Fitting a minibinder to a PglD N-terminal domain-containing protein

The surface covered by this binder has two neighboring parts. One is made of short helices and loops, where leucines lie among charged and polar side chains. The other is a stretch of strands and loops offering glycines, serines, a glutamate and several hydrophobic residues. The target is a PglD N-terminal domain-containing protein from Anaerovibrio, and the sequence may be just one domain of it.

Target: MKELALLGGGGLALELIEYMMDDDIKIAGYFAPQEDSDCSQYISYLGDERVNYSKNLKYLLASGLTSLRSKMMNFIESHNLESGQFISRKAHVSSMAKLGKGIVITPFVSVTGNPIIGDYVFMNIYSNISHHAVVGNNVVLGPGSRVNGHCSLGNNISLGSNACLIPGTTLAEGVEIGILSYPRRKVSSNKFVLAPPIKAIDKI

Starting binder, 77 residues: SLAQALQQAADEAVDKGIYNGDEIFEELLQAVKQYYKDNGGKLDKDEAYEMLDFYGEQAGISAEKREEKIQAVLKQV

The predicted pose of the binder on its target:
Amino acid sequence: MKELALLGGGGLALELIEYMMDDDIKIAGYFAPQEDSDCSQYISYLGDERVNYSKNLKYLLASGLTSLRSKMMNFIESHNLESGQFISRKAHVSSMAKLGKGIVITPFVSVTGNPIIGDYVFMNIYSNISHHAVVGNNVVLGPGSRVNGHCSLGNNISLGSNACLIPGTTLAEGVEIGILSYPRRKVSSNKFVLAPPIKAIDKI
Amino acid sequence: SLAQALQQAADEAVDKGIYNGDEIFEELLQAVKQYYKDNGGKLDKDEAYEMLDFYGEQAGISAEKREEKIQAVLKQV
Repeated sequence: MKELALLGGGGLALELIEYMMDDDIKIAGYFAPQEDSDCSQYISYLGDERVNYSKNLKYLLASGLTSLRSKMMNFIESHNLESGQFISRKAHVSSMAKLGKGIVITPFVSVTGNPIIGDYVFMNIYSNISHHAVVGNNVVLGPGSRVNGHCSLGNNISLGSNACLIPGTTLAEGVEIGILSYPRRKVSSNKFVLAPPIKAIDKI
Repeated sequence: SLAQALQQAADEAVDKGIYNGDEIFEELLQAVKQYYKDNGGKLDKDEAYEMLDFYGEQAGISAEKREEKIQAVLKQV
């Protein structure tokens, strides 16, 4: 049975290391262009994957940047490598849900009802995908973000922390939703949705 | 648009073989400065802050480091 390895270092990789160690999951190591001193305290640095990859590993994406994730996905596919999976035992994942490959689900995530979730979807802590949602490939849900019922998300989508998609929302490919934002029902391709500015008002 | 400039900068960084989230974020910080210059010294600083903070979080950069680096760039534009 192939061991798991992370593609990426930095803070996200460090958090994944913590979550996987909490679940008693062995990690062979991590790949990055340069050694990360924090990650290396806990698991082995395996070098740059573009030079040092092994077919005897399963790979997890340890990046939240959709552009970088796309290159990592293409690297996995072009070298006929195997995608790994991590689902925290502290998450709730409905047995009716359909999951693609390369899924990463962190603690306190909920996947409820019967959603269909594509490949290389990352759900950060406290995020949610609900009933009848359809989610494409290379989708990143930031901490606490919500995909409510009947939402339809294309590919290469990122939701910021606590972003909220109201029921029936459709996001075309390449959409990015800023933190604390709730877009209207349809957002066309390659849009960045920002919340209105917050005012600081003097009390005196 | 600033959103297009940042997306292009991220894609170009990755195409050049920059594979580290911290380094990609540095490229985005530089892209904001370049966008400011290319657009006659005009920049919506609130939009720039929100977009940079978003990408920094996705890159796994701590909130303290994101704030420090973003504010440093915004002082220069």

All structures and outcomes here are computed, with each design judged at its predicted interface, and none is measured. Every step changes the incumbent, the best design so far, and is compared with it.

The first step combines M51S, Y55Q and A59I in the binder's third helix. M51 rests on target F192 and A59 on target L65, while Y55 touches both and hydrogen-bonds to target E176. Would these changes make the binder hold the target any differently? Yes, it is predicted to bind far more weakly. No reliable pose emerges, so there are no new contacts to inspect. Losing two large side chains from F192 is a plausible cause, but the three changes cannot be separated.

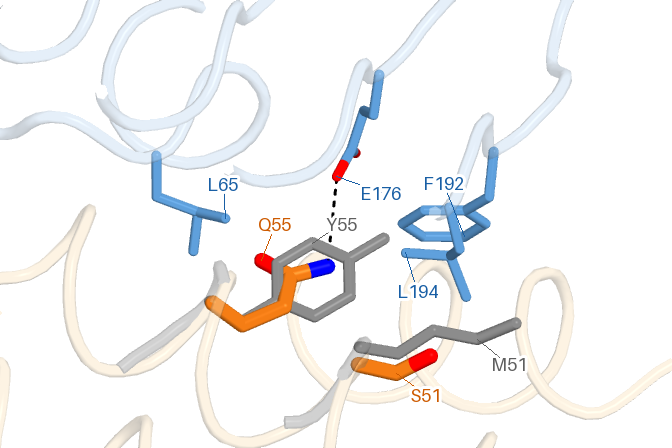
Y55Q and M51S beside target L65, E176, F192 and L194, with old side chains in gray, new ones in orange and target residues in blue. Each close-up shows one of several predicted models, with close polar atoms joined by dashes; a bond that most other predictions lack is treated as absent in the text.

Binder E50, in the third helix, only grazes target L194. Does binding survive E50Q intact? Yes, and it is predicted to improve. Q50 settles against L194 and hydrogen-bonds to the backbone of target A195, although binder E57 loses its hydrogen bond to target S161. A neutral amide probably sits more easily beside a leucine than a carboxylate does, and it can donate a hydrogen bond. E50Q is carried forward.

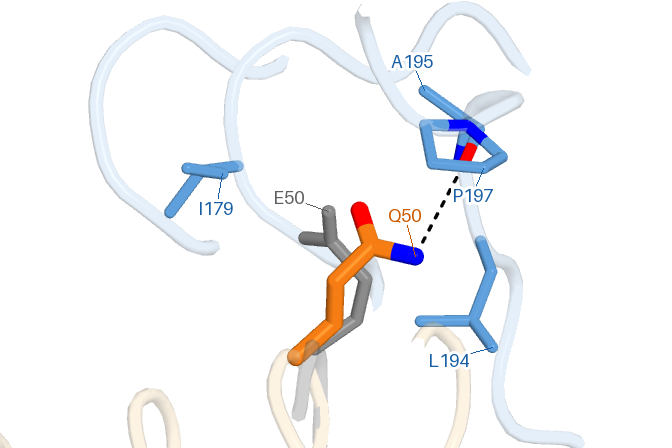
E50Q with target I179, L194, A195 and P197.

One position along, binder M51 now lies against target F192 and L194. Is the interaction likely to be reinforced by M51Q? No, it is likely to be undermined. Q51 keeps F192 but loses L194. Glutamine is about as long as methionine, so its polar tip is the probable mismatch with this hydrophobic pair. M51 stays.

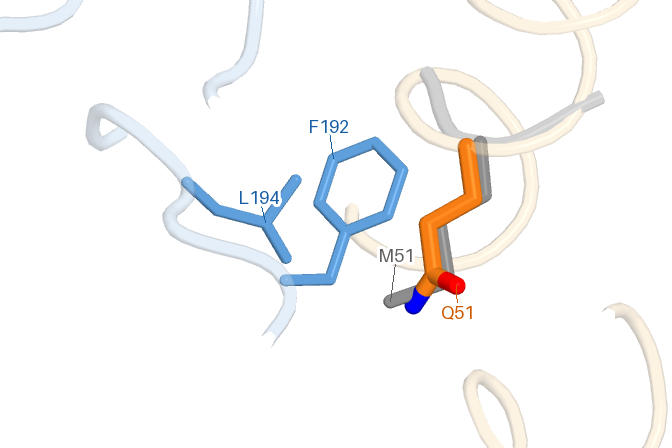
M51Q with target F192 and L194.

Y55D puts a short acid in place of the binder ring that contacts target L65, E176 and F192. Does it help, hurt or make no difference? It hurts predicted binding. The packing and the hydrogen bond disappear, and D55 brings a negative charge close to E176. Binder F54 picks up target L159, but this apparently cannot offset the lost contacts and likely repulsion. The incumbent stands.

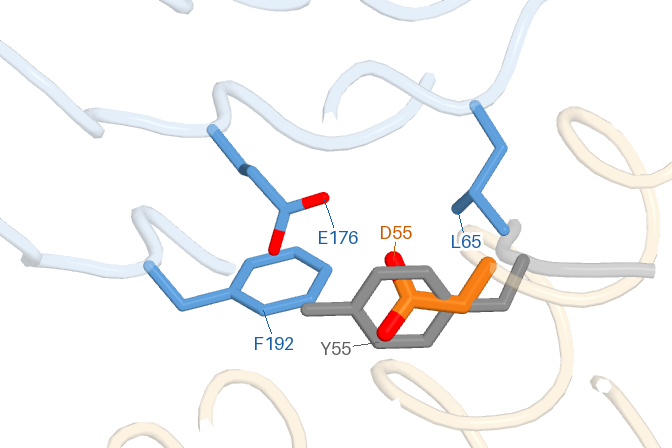
Y55D with target L65, E176 and F192.

Y55I offers the same three target residues a branched hydrocarbon in place of the binder's tyrosine. Would the binder bind any differently? Yes, far more weakly in the prediction, and the complex has no dependable pose. Hydrophobicity alone seems insufficient here, perhaps because isoleucine lacks the reach, flat face and hydroxyl of tyrosine. The change is dropped.

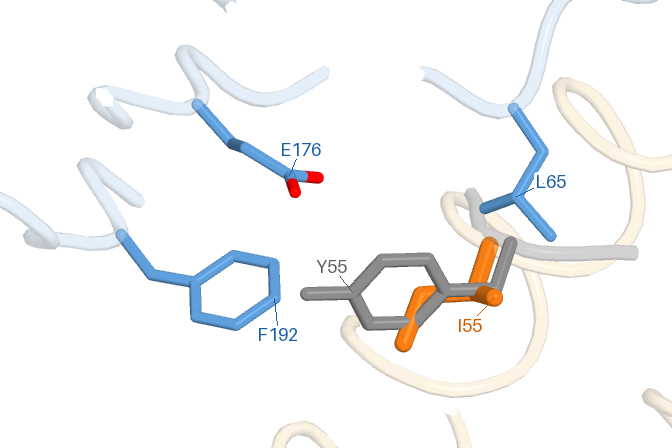
Y55I with target L65, E176 and F192.

Y55F keeps the binder's ring and removes only the hydroxyl, the group suited to bonding with target E176. Does binding come through intact? No, it is predicted to weaken. F55 still touches target E176 and F192, but loses the hydrogen bond and the contact with target L65. Elsewhere, binder E57 regains its bond to target S161, and binder Y19 loses one to target E49. The hydroxyl appears to matter along with the ring, and Y55 is retained.

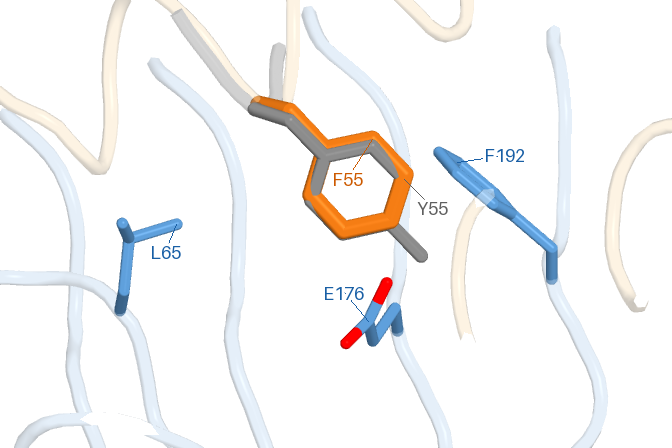
Y55F with target L65, E176 and F192.

In the loop after the binder's first helix, G17 hydrogen-bonds through its backbone to target R50. Is G17N likely to reinforce the interaction? No, it is likely to leave it as it is. N17 gives up that bond and only brushes target R50 and K71, while the bonds of binder E57 and Y19 shift as in the previous step. The loop seems not to depend on glycine here, but asparagine adds little and is not adopted.

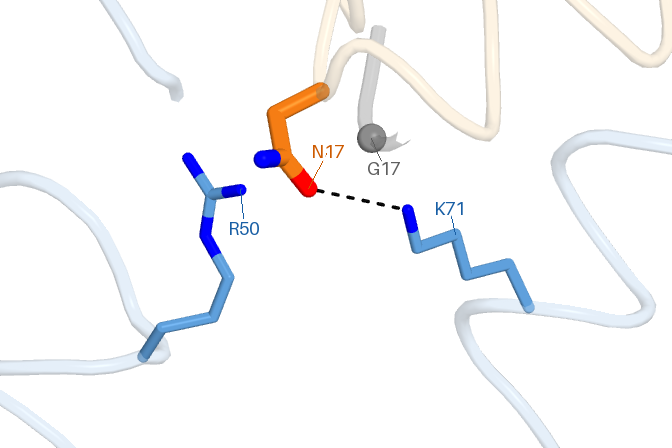
G17N with target R50 and K71.

The next step joins V14Y, F54Y and Y55P. Binder V14, in the first helix, touches target S67 and K71. Binder F54 lies across target S158, G160, E176, G178 and F192, beside Y55 and its contacts with target L65, E176 and F192. Is the set helpful, harmful or neutral? It is predicted to be very harmful, and no trustworthy pose is found. Proline removes the tyrosine and tends to disrupt a helix, which could be enough, though the other changes may contribute. None is kept.

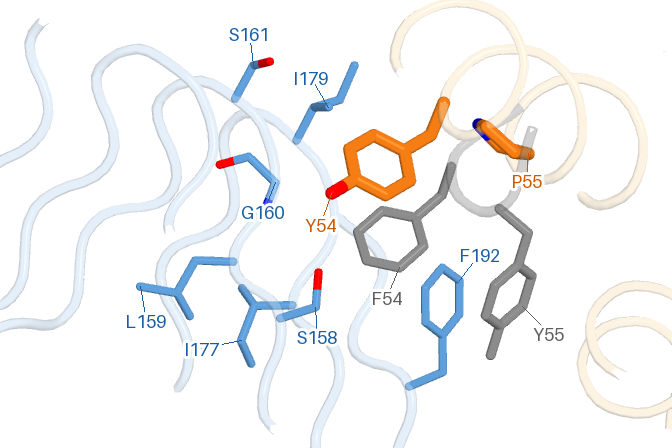
F54Y and Y55P with target S158, L159, G160, S161, I177, I179 and F192.

I24, in the binder's second helix, leans on target L65 and L68. Would I24V alter how the binder holds on? No, predicted binding is essentially the same. The shorter valine keeps L65 and loses L68, while binder E57 bonds to target S161 again. The contact with L68 may simply be worth little from this position. The incumbent keeps I24.

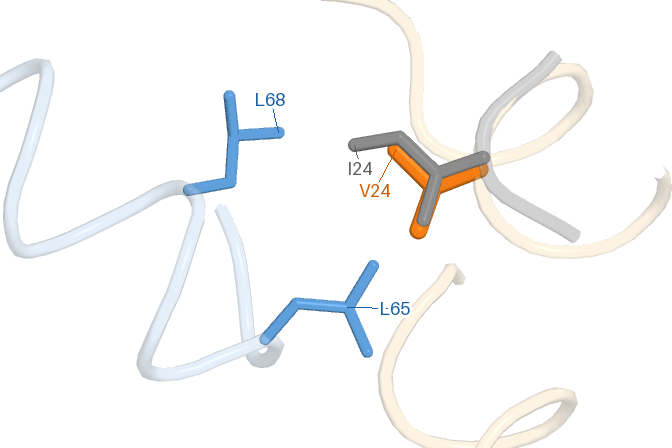
I24V with target L65 and L68.

N20D, F54W and Y55V come together. Binder N20 is a loop residue at the fringe of target P33 and Q34, while binder F54 and Y55 cover the target from L65 across G160 and E176 to F192. Does binding survive intact? No, it is predicted to weaken greatly, with no credible pose. Valine resembles the isoleucine that fared so poorly at position 55, so Y55V is a likely culprit. The separate effects of N20D and F54W remain unknown, and all three are discarded.

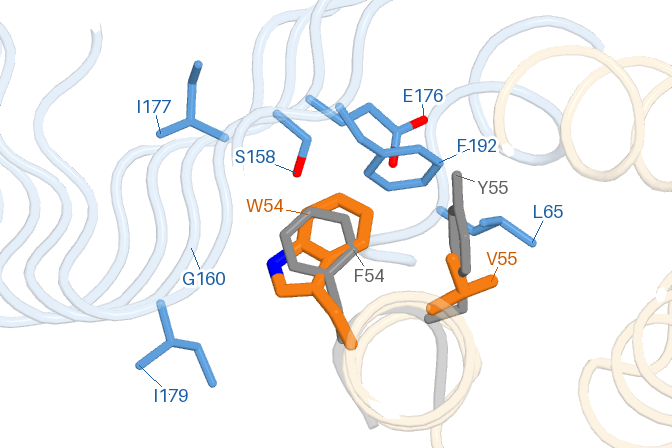
F54W and Y55V with target L65, S158, G160, E176, I177, I179 and F192.

Now V14Y is made alone, enlarging the binder residue that touches target S67 and K71. Is the interaction likely to be reinforced? No, it is likely to suffer. Y14 touches only K71, and the hydrogen bonds from binder D11 to target S67 and from binder G17 to target R50 are lost. Binder D53 and E57 gain contacts with target I179 and S161, respectively. The bulky ring may push this end of the binder out of place. V14 stays for this round.

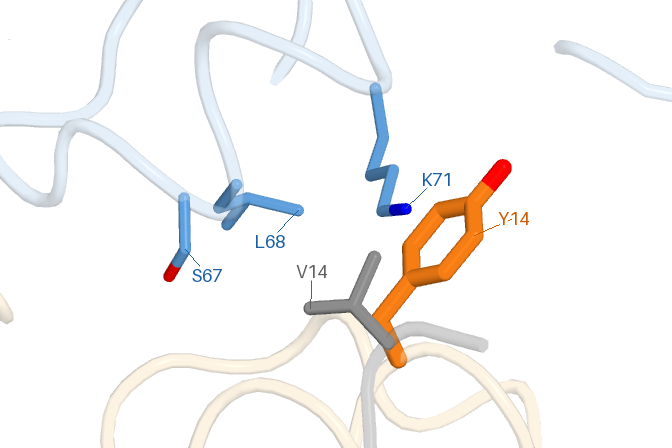
V14Y with target S67, L68 and K71.

D46N, E57N and Q58G all fall in the binder's third helix. D46 rests on target P197, and E57 is scarcely in contact with target S161. Q58 packs against target G64 and L65, bonds backbone to backbone with G64, and hydrogen-bonds to target S158. Do the changes help, hurt or leave things level? They hurt predicted binding. N46 keeps P197, N57 has no lasting contact, and binder Y19 loses its bond to target E49. G58 bonds to the backbones of G64 and L65 but has no side chain to pack. That loss, or glycine's poor helix formation, could be responsible, though no change is isolated. The incumbent is unchanged.

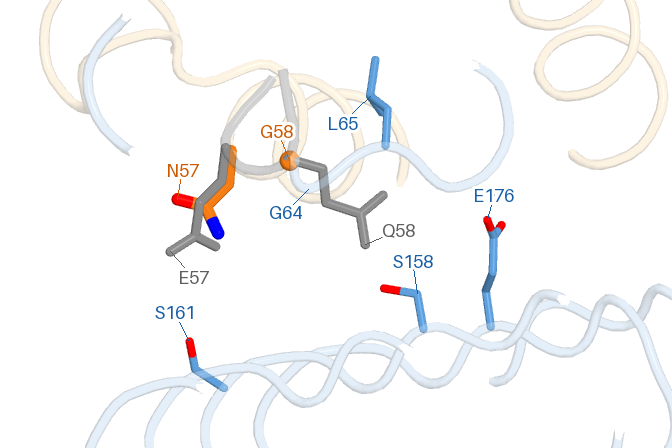
Q58G and E57N with target G64, L65, S158, S161 and E176.

D11, in the binder's first helix, hydrogen-bonds to target S67. Would lengthening it with D11E change binding? No, the prediction is essentially unchanged. E11 makes no persistent contact with the target, which suggests that this hydrogen bond contributes little. D11 remains.

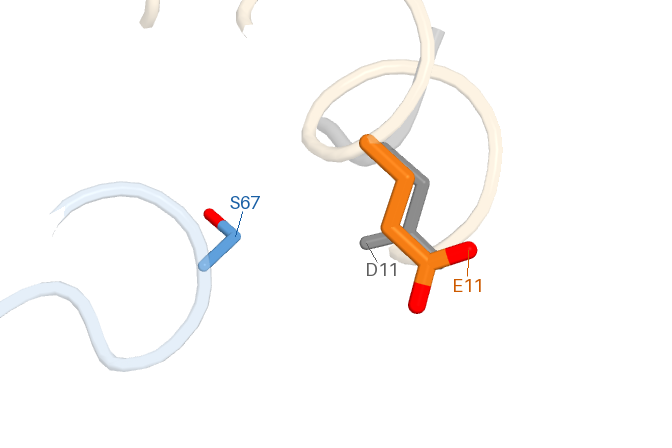
D11E with target S67.

G17R returns to the binder's loop glycine, whose backbone bonds to target R50. Does binding survive intact? Yes, and it is predicted to strengthen. R17 lies against target P33 and R50 and forms salt bridges with target D48 and E49. Binder Y19 trades target R50 for A32, and binder D53 and E57 gain contacts with target I179 and the S161 backbone. Binder D11 loses target S67, and binder I24 loses target L68. Arginine has the length and charge that asparagine lacked, and pairing with the acids probably outweighs the like charge of nearby R50. G17R joins the incumbent.

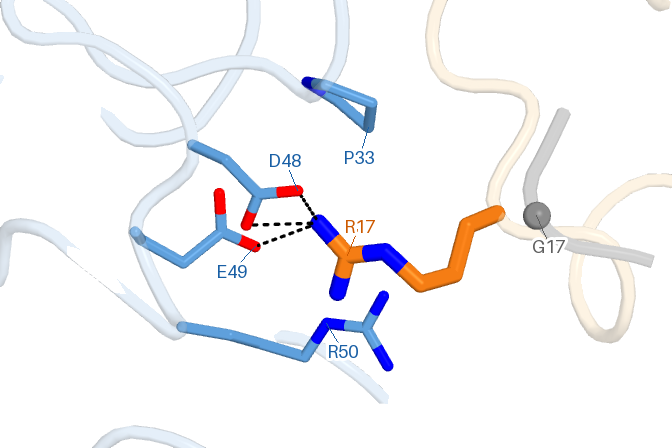
G17R with target P33, D48, E49 and R50, the old binder laid onto the new pose.

Another step groups A10V, V14S and Q58M. Binder A10 skims target S67, and binder V14 contacts target S67, L68 and K71. Binder Q58 touches target L65 and bonds to target S158 and the G64 backbone. Is the interaction likely to be reinforced? Yes, it likely is. V10 still only skims S67. S14 leaves K71 but stays against S67 and L68, hydrogen-bonding to S67 and the L68 backbone. M58 gives up S158, keeps the backbone bond and packs against both G64 and L65. Binder D11 regains target S67, binder Y19 reaches target G8, and binder A59 loses L65. A small hydroxyl at 14 and a nonpolar chain at 58 both look well matched to their surroundings, but neither can be credited alone. All three changes are kept.

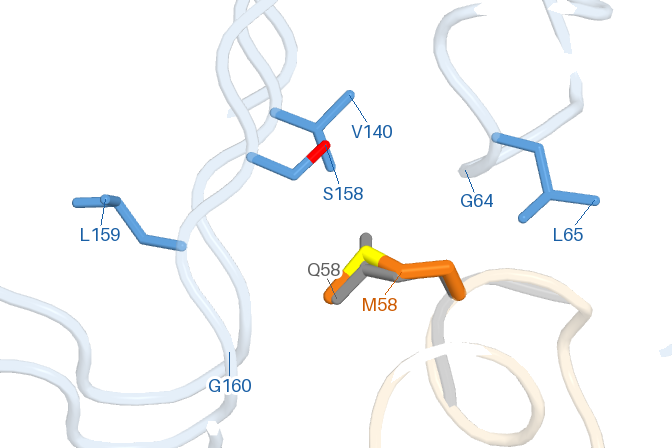
Q58M with target G64, L65, V140, S158, L159 and G160.

Q7, in the binder's first helix, makes only glancing contact with target E176. Is Q7K a help, a hindrance or neutral? It is predicted to be neutral. K7 forms no stable contact, so a positive charge near an acid evidently does not guarantee a salt bridge. Q7 stays.

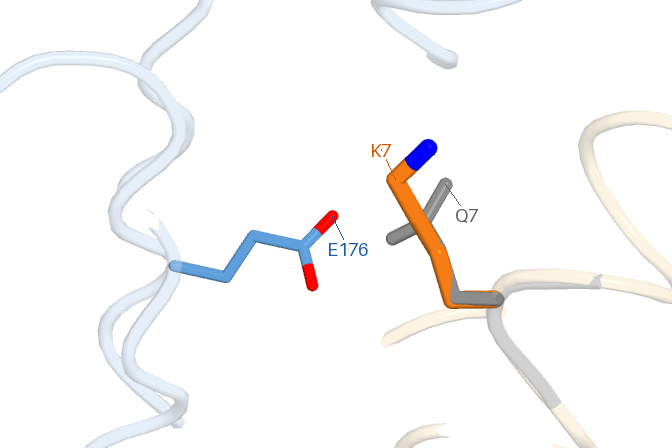
Q7K with target E176.

The best design overall carries A10V, V14S, G17R, E50Q and Q58M. It is predicted to bind far better than the starting binder, and its interface is modelled with confidence.

Final binder: SLAQALQQAVDEASDKRIYNGDEIFEELLQAVKQYYKDNGGKLDKDEAYQMLDFYGEMAGISAEKREEKIQAVLKQV

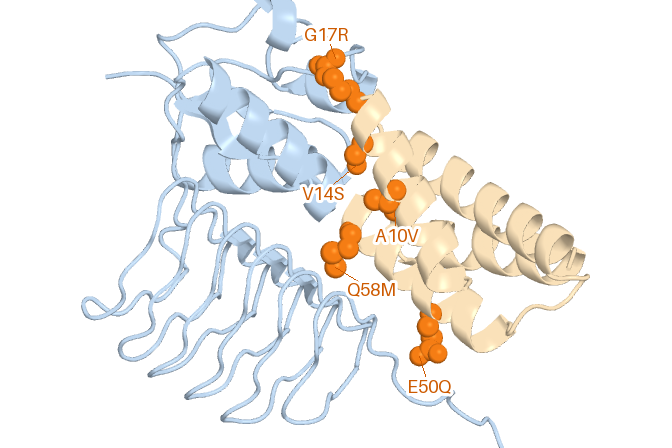
The whole final complex, with the target in pale blue, the binder in pale orange and side chains that differ from the start as orange spheres.

The predictions favor a third helix built around tyrosine at binder position 55, with its ring on target F192 and its hydroxyl available to target E176. Every design that replaces it fares worse. They also favor methionine over glutamine at 51, against target F192 and L194, and a neutral amide at 50, beside target L194 and the A195 backbone. Binder F54 covers a broad area around target G160, though it is never changed alone. Methionine at 58 suits target G64 and L65, on the evidence of a combined step.

At the other end, the predictions favor a long, positive side chain at binder position 17 to reach target D48 and E49. A small residue fits at 14, with serine part of the best combination. Binder D15, paired with target K71, and binder Y19, between target P33 and M72, also hold interface positions but are untested. The changes tried at binder positions 7, 11 and 24 make little difference. What the predictions discourage is an acid or a branched aliphatic residue at 55, removal of its hydroxyl, a polar tip at 51 and a bulky ring at 14.